The target is a bacterial PIN domain-containing protein, possibly a single domain of a longer chain. The site is a stretch of its helices and adjoining loops, where hydrophobic side chains lie among lysines and exposed backbone groups.

Target sequence: MKYLLDTHTLLWTLISTKKLSVNSKNLLFNPNLEIFISSITLWEISLKFNLGRLNLKNKKPDGIPDAVLKMGFGILDLDYNTASSFYKLPIIKNKDPFDRMLAWQAIRENYTLLSKDKGFDDYSSFGLKRLW

Starting design, an 88-residue helical minibinder: GHFAEVIEELAAFYAKMTPEMREAFDRFVFEGDAEARRRLIALLLRAARETGQFDEEEVDQIKLLARGVSKNGTPEEKEELRRELEAV

Modelled complex:
Amino acid sequence: MKYLLDTHTLLWTLISTKKLSVNSKNLLFNPNLEIFISSITLWEISLKFNLGRLNLKNKKPDGIPDAVLKMGFGILDLDYNTASSFYKLPIIKNKDPFDRMLAWQAIRENYTLLSKDKGFDDYSSFGLKRLW
Amino acid sequence: GHFAEVIEELAAFYAKMTPEMREAFDRFVFEGDAEARRRLIALLLRAARETGQFDEEEVDQIKLLARGVSKNGTPEEKEELRRELEAV
């Protein structure tokens, strides 16, 4: 079973565990699980930093991929077939485009999304699996 | 917005760190420096053991920072980490 972190879960994993559930921490502590972050998440972090919406105390986000790899996470790139097929995911409530693309990636490539955001459950009927 | 909580929690964790710990944290988390990771984990675990300054959630954070050692470390590195975590 492969797990995919959403953006907030990644940031909490790097910086502070206080918002992680007990279940999420147990999954993250298990070194035998295949846990990934998406290039979509890395893009969101970089954009939000550029827009001034993510303050990293004068640190830049471009070193985060190397930290993620050294923490034993994998990085999942966005396959072009997944990108071009995004239109097949129906628009259900006005959801953040990063969240919707992440959900579609998780559905197509059979990842379980590790996310606190119950709003992702709107996509369960399209095959999205979420744990928290 | 949503990231405000993350930033506040970073500031709180930083406040418990020495300058050496903060420098190592920044070099690992924002620059991917593996030597800085090793030094950071050693410094944090020693402080946790000797002063008790870190709460259970902050010890969990140390475990996550060390995850790569638990997954990909040598048998010797994994055993050393295990012993250090048990001592906390």

Every structure and binding effect described here is predicted by computation, not measured.

At the start, binder helix 4 lays D60, Q61 and L64 along the target surface around T17 and F29, while its R67, G68 and K71 hydrogen-bond to target backbone. On helix 1, F3 nestles among target T7, H8, L11, K48 and L54. Mutations always refer to the binder, and each candidate is built on and compared with the baseline, the best design so far.

What does M21Q+L45Y+R46E do to the starting design?

Prediction: The modelled interaction gets much weaker. Position 21 on helix 2 and positions 45 and 46 on helix 3 begin without steady target contacts, and the new Y45 only grazes target K25. Yet the binder shifts, and its F3 leaves target T7 and H8. The mutated residues' own contacts do not explain the loss.

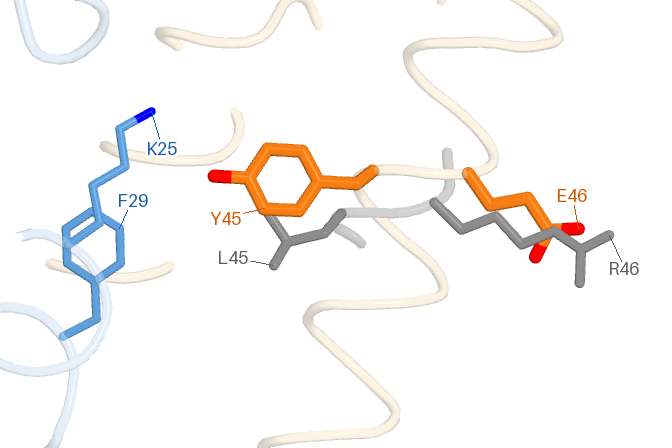
L45Y and R46E near target K25 and F29, with the old binder laid onto the new pose; old side chains are gray, new ones orange and target residues blue. In every panel, a dashed line is a polar contact in that particular model; the description keeps to bonds found in a majority of the models.

How does E9D+L64A fare?

Prediction: This candidate is far less likely to bind, by the model. On helix 4, L64 rests against target T13, T17, L28 and F29, whereas alanine scarcely reaches the surface. The binder adopts a different pose, with position 9 on helix 1 trading a hydrogen bond to target S16 for a salt bridge to target K70. Lost hydrophobic packing is a plausible cause, though neither mutation is isolated.

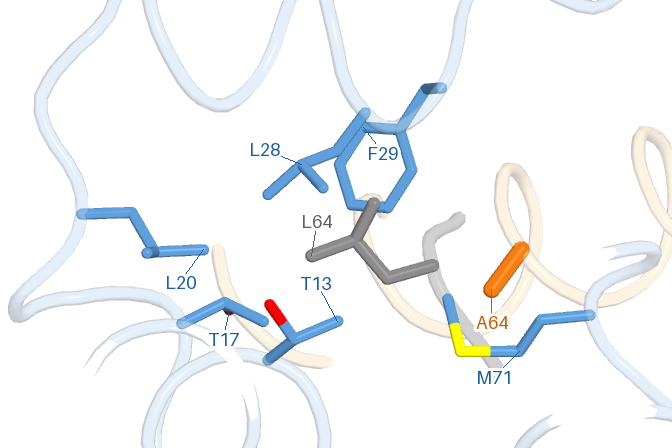
L64A among target T13, T17, L28, F29 and M71.

What follows from E5Y+G32A+D60Q?

Prediction: The modelled interface deteriorates sharply. No reliable pose emerges, so only the old contacts offer clues. Binder E5 and D60 form salt bridges with target K19 and K25, which neutral replacements cannot keep. The backbone of loop residue G32 bonds to target K70, perhaps in a conformation that suits glycine.

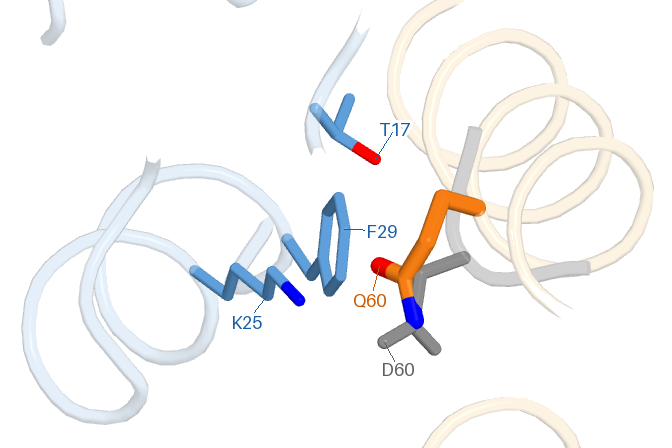
D60Q beside target T17, K25 and F29.

How does G32Q+N72H compare with the baseline?

Prediction: The modelled interaction gets weaker. Glutamine in the binder loop loses the backbone hydrogen bond to target K70, and histidine on helix 4 loses a faint contact with target G72. The pose shifts too. Glycine's flexibility may matter at position 32, but the paired mutation leaves that open.

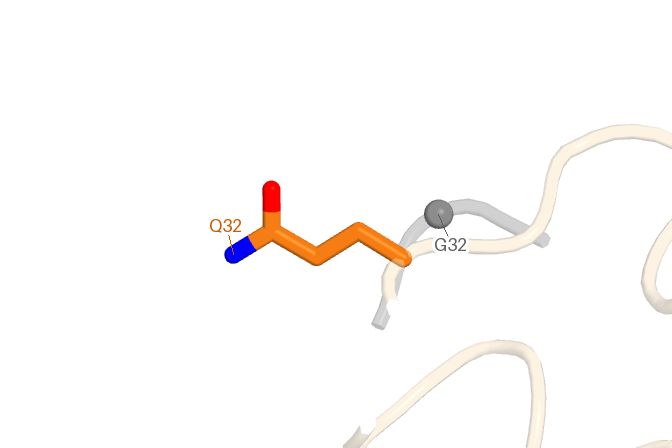
G32Q, with the old binder laid onto the new pose and no target residue near enough to draw.

What is the effect of F3L+F25Q+D60V?

Prediction: Binding becomes less likely, by the model. In a shifted pose, binder L3 keeps none of the phenylalanine's packing, and Q25 on helix 2 loses a light touch on target L14. Binder V60 still lies against target T17 and F29 but has no charge to pair with target K25. Both lost packing and lost charge could contribute.

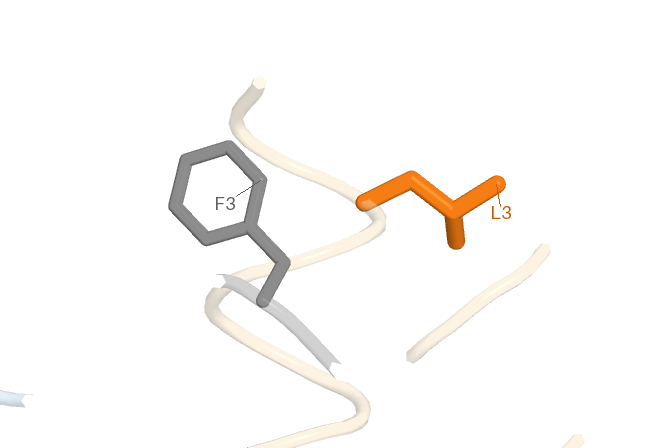
F3L, with the old binder laid onto the new pose and no target residue in drawing range.

What happens with F25E+R67Y+K71I?

Prediction: The modelled interaction becomes far weaker, and the binder cannot be placed with confidence. In the baseline, R67 hydrogen-bonds to the backbone of target L28, N30, M71 and G72, and binder K71 to that of target P31. Tyrosine cannot reproduce arginine's spread of donors, and isoleucine's side chain has none. F25E also puts a charge where the binder brushed hydrophobic target L14.

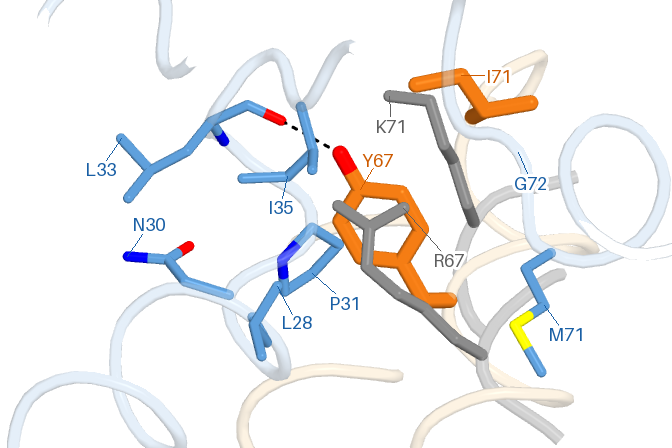
R67Y and K71I with target L28, N30, P31, M71 and G72.

Where does E9A+F28M+E57L leave the design?

Prediction: The modelled interface deteriorates. Binder A9 loses the hydrogen bond to target S16, and M28 on helix 2 loses the packing against target A67, K70 and M71. On helix 4, L57 gives up hydrogen bonding to target T17 and a salt bridge to target K25. With the pose also shifting, no single loss can be blamed.

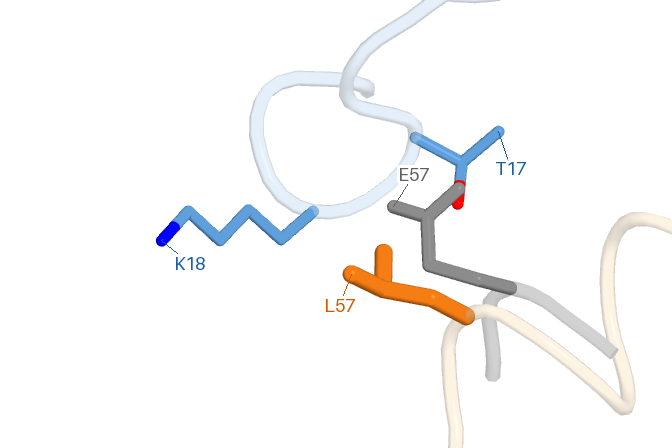
E57L near target T17 and K18, with the old binder laid onto the new pose.

How does the model respond to F3V+E9I+R67M?

Prediction: The modelled interaction weakens. The binder sits differently, with neither V3 nor I9 in steady contact. Its M67 lies against target F29, N30 and P31 but lacks arginine's hydrogen bonds to the backbone, suggesting that a long nonpolar chain does only part of the job here.

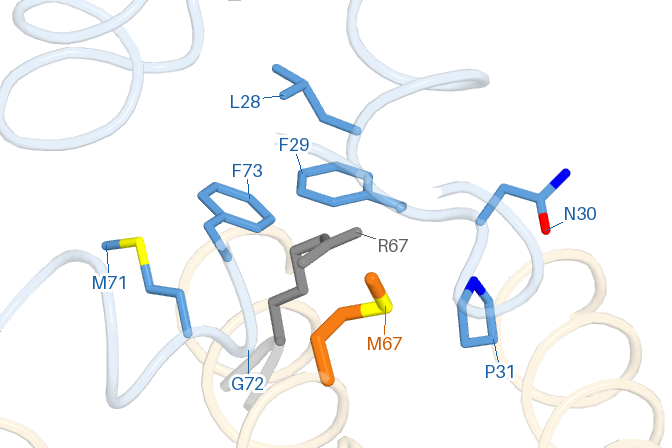
R67M beside target F29, N30, P31 and neighbouring residues.

What about F3L+K63R?

Prediction: This candidate is less likely to bind, by the model. Binder L3 retains target H8, K48 and L54 but no longer reaches T7 or L11. On helix 4, R63 leans on target F29 just as lysine does. The smaller side chain at position 3 may be responsible, although hydrogen bonds to target S16 and K70 also disappear elsewhere.

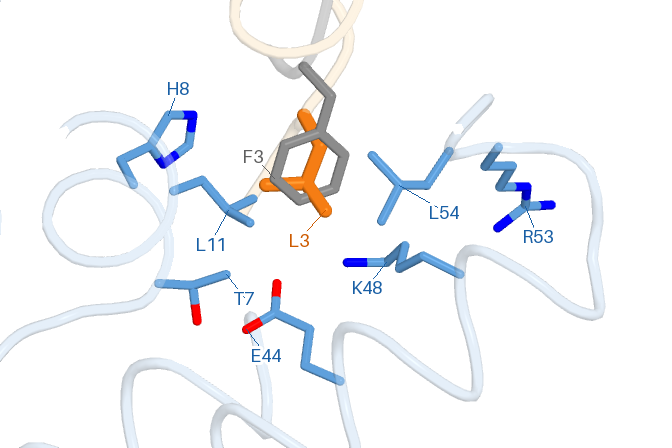
F3L among target T7, H8, L11, K48 and L54.

What does D60Y+S70G bring?

Prediction: A large deterioration of the modelled interface. Both mutations lie on helix 4. Tyrosine keeps the packing against target T17, K25 and F29 but exchanges the K25 salt bridge for a hydrogen bond to its backbone, while glycine nearly loses touch with target P31. Together with the D60Q and D60V candidates, this suggests that the negative charge is useful, though each carries other mutations.

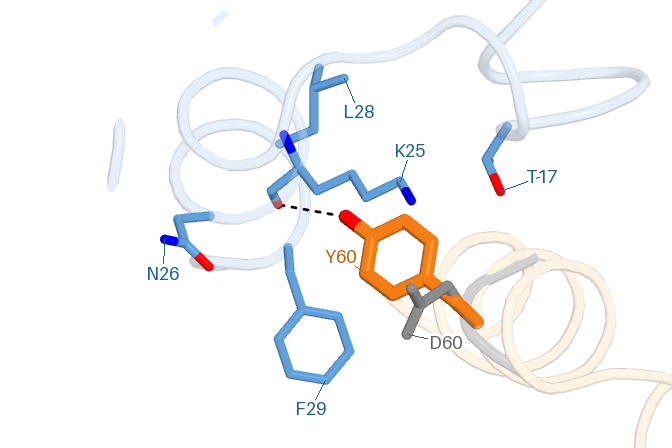
D60Y with target T17, K25, N26, L28 and F29.

How does A11W+G68H turn out?

Prediction: By the model, binding is much less likely, and no dependable pose is found. Binder G68 lies close enough to target M71 for a backbone-to-backbone hydrogen bond, so histidine probably has too little room. Tryptophan also adds considerable bulk to helix 1, where alanine just brushes target K57.

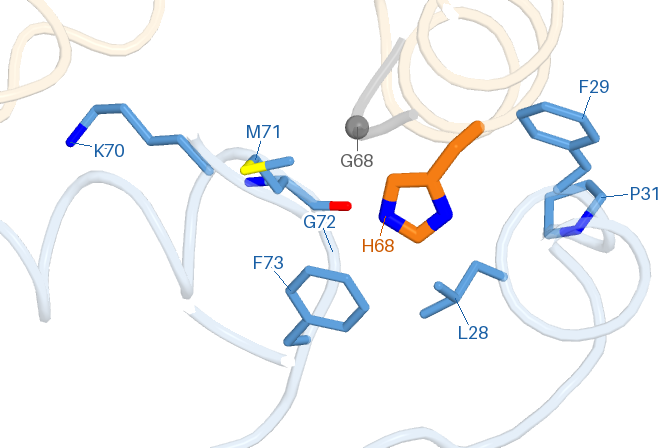
G68H laid onto the earlier design's pose, near target K70, M71, G72 and F73.

What is the result of E9A+S70Q?

Prediction: The modelled interaction gets much weaker. Binder Q70 adds a hydrogen bond to the backbone of target P31, but A9 loses its link to target S16, and helix 1 slips away from target T7 and H8. A new hydrogen bond evidently need not offset changes elsewhere, though these contacts leave the size of the drop unexplained.

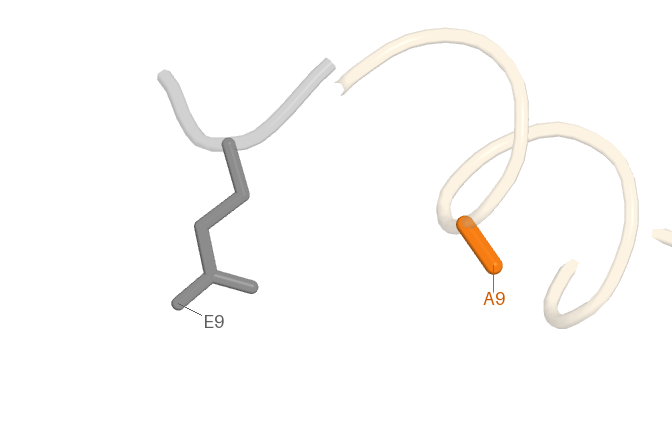
E9A, with the old binder laid onto the new pose and no target residue close enough to show.

How does R46E+K63M fare?

Prediction: The modelled interface improves, and this candidate becomes the baseline. Binder M63 rests on target F29, as lysine did, and an uncharged, flexible side chain may suit that aromatic ring better than lysine or arginine. Binder E46 has no steady contact, though it could favor a lysine-rich surface through overall charge. Elsewhere, binder L10 and F25 gain packing on target L56 and I15. The credit cannot be divided between the mutations.

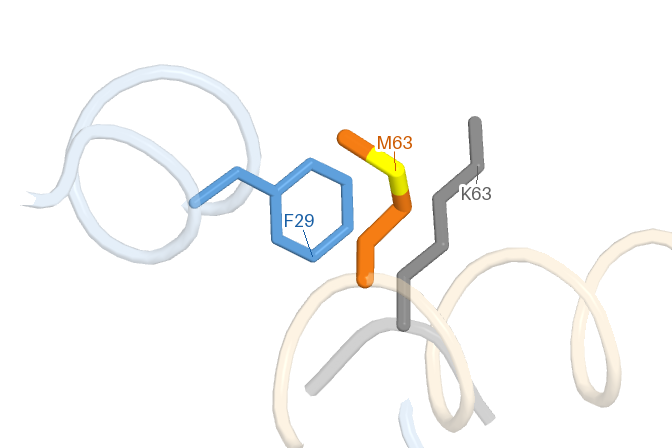
K63M beside target F29.

What does H2I+E57D do to this baseline?

Prediction: It weakens the modelled interaction. On helix 1, I2 packs against target T7 and H8, but the backbone hydrogen bond to H8 is gone. The shorter D57 loses glutamate's hydrogen bond to target S16 and only skims target T17 and K18. In this pose, the added packing apparently does not make up for what is lost.

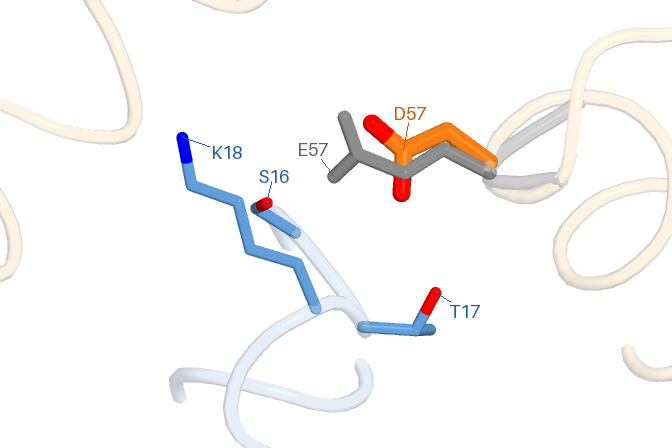
E57D near target S16, T17 and K18.

What comes of G1D+R37M+L64W?

Prediction: The modelled interface deteriorates badly. Binder W64 keeps leucine's partners and adds target F73, but the pose shifts. On helix 3, M37 loses the hydrogen bond to the backbone of target K70 and settles against target N26, F29 and N30, while the binder's terminal D1 has no steady contact. Tryptophan may be too large where alanine seemed too small, although neither is tested alone.

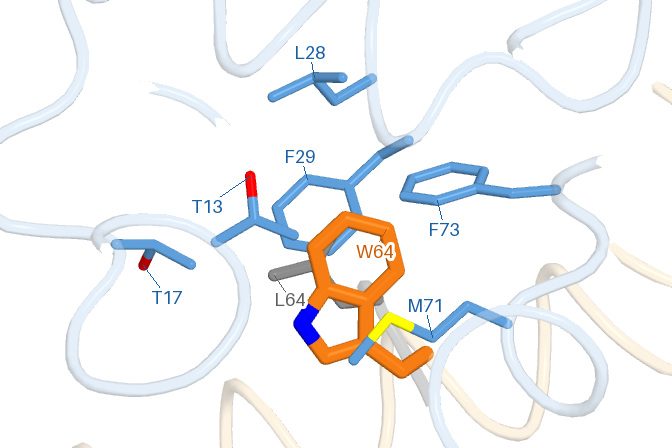
L64W among target T13, L28, F29, M71 and F73.

How does E57D+I62Q+G73A compare?

Prediction: The modelled interaction gets stronger, and all three mutations are carried forward. Binder D57 hydrogen-bonds to target T17 in place of S16. Position 62 on helix 4 and loop position 73 have no steady target contact before or after. The pose shifts: binder F3 leaves target T7 and H8, and F3, E5 and V6 gather around target K70. Similar movements occur in unsuccessful candidates, as does E57D, so neither clearly explains the gain.

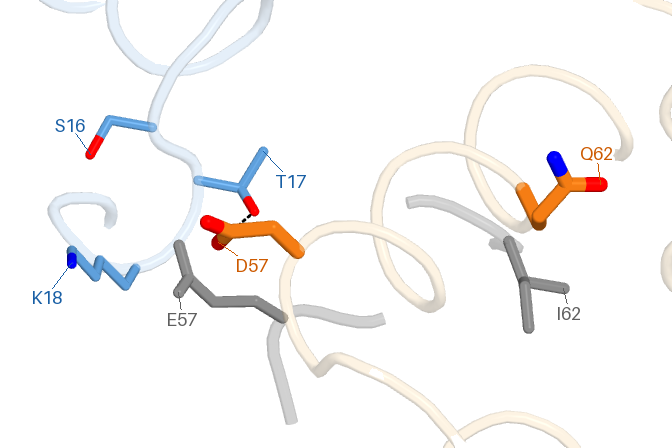
E57D and I62Q with target S16, T17 and K18.

What happens when H2I+L45Y is added?

Prediction: The design is more likely to bind, by the model, and becomes the baseline. Binder H2 has no steady contact in this pose, whereas I2 packs against target L69 and K70, plausibly using the lysine's hydrocarbon stem as a nonpolar surface. Binder Y45 lightly brushes target K25 and F29. Both mutations appeared in unsuccessful candidates, so their value seems to depend on the pose and the accompanying mutations.

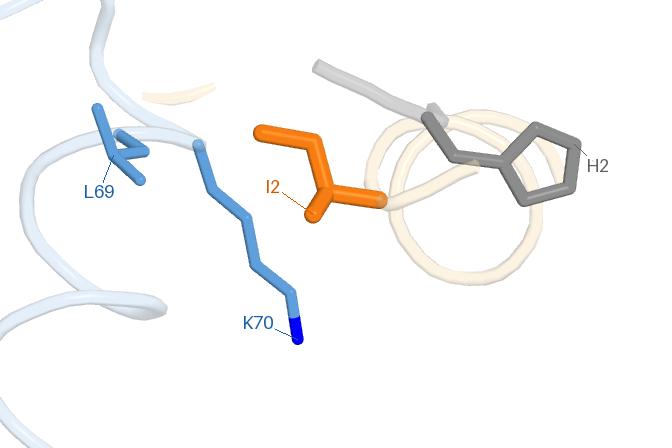
H2I beside target L69 and K70.

What is the effect of R37L+R67I?

Prediction: The modelled interface deteriorates, so the baseline stands. Binder R37 spans target F29, N30 and P31, while leucine reaches only P31. Binder I67 keeps some packing but loses the hydrogen bonds to the backbone of target L28, N30, L33, M71 and G72. As with tyrosine and methionine here, the absence of arginine's donors is a likely cost.

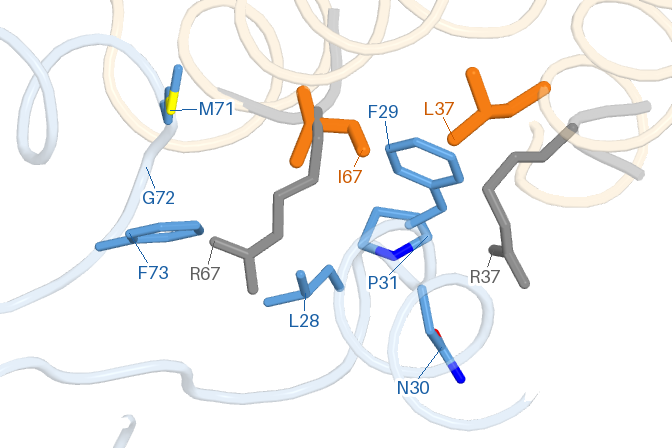
R67I and R37L with target L28, F29, N30, P31, M71 and G72.

The best design is H2I+L45Y+R46E+E57D+I62Q+K63M+G73A. Its modelled interaction is much stronger than that of the starting design, and its interface is predicted with confidence.

Final sequence: GIFAEVIEELAAFYAKMTPEMREAFDRFVFEGDAEARRRLIALLYEAARETGQFDEDEVDQQMLLARGVSKNATPEEKEELRRELEAV

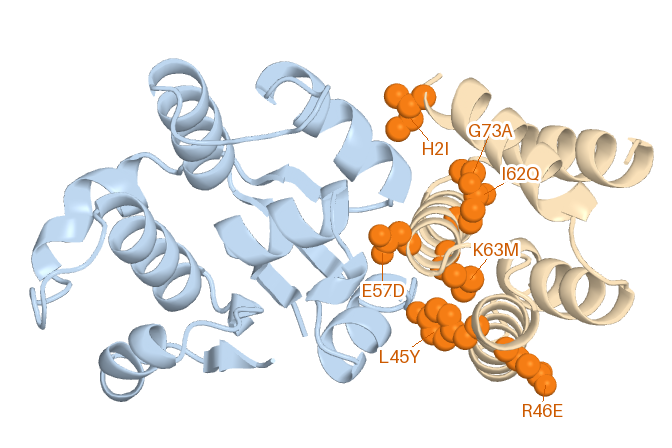
The whole final complex, with the target pale blue, the binder pale orange and side chains that differ from the start as orange spheres.

The predictions favor a binder whose helix 4 combines hydrophobic packing with hydrogen bonds to the target backbone. Leucine at 64 fits against target T13, L28, F29 and M71, with methionine at 63 on F29. Arginine at 67 bonds to the backbone around target N30 and G72, glycine at 68 allows a close approach, and binder S70 and K71 cover target P31. At the helix's other end, aspartates at 57 and 60 hydrogen-bond to target T17, and D60 pairs with target K25. In support, the long side chain of binder R37 lies across target F29 to P31, while nonpolar I2, F3 and V6 and acidic E5 on helix 1 surround target K70.

The predictions argue against replacing binder R67, neutralizing D60, shrinking F3, greatly resizing L64 or adding bulk at G68. Because every candidate combines mutations, these preferences for individual positions remain inferences.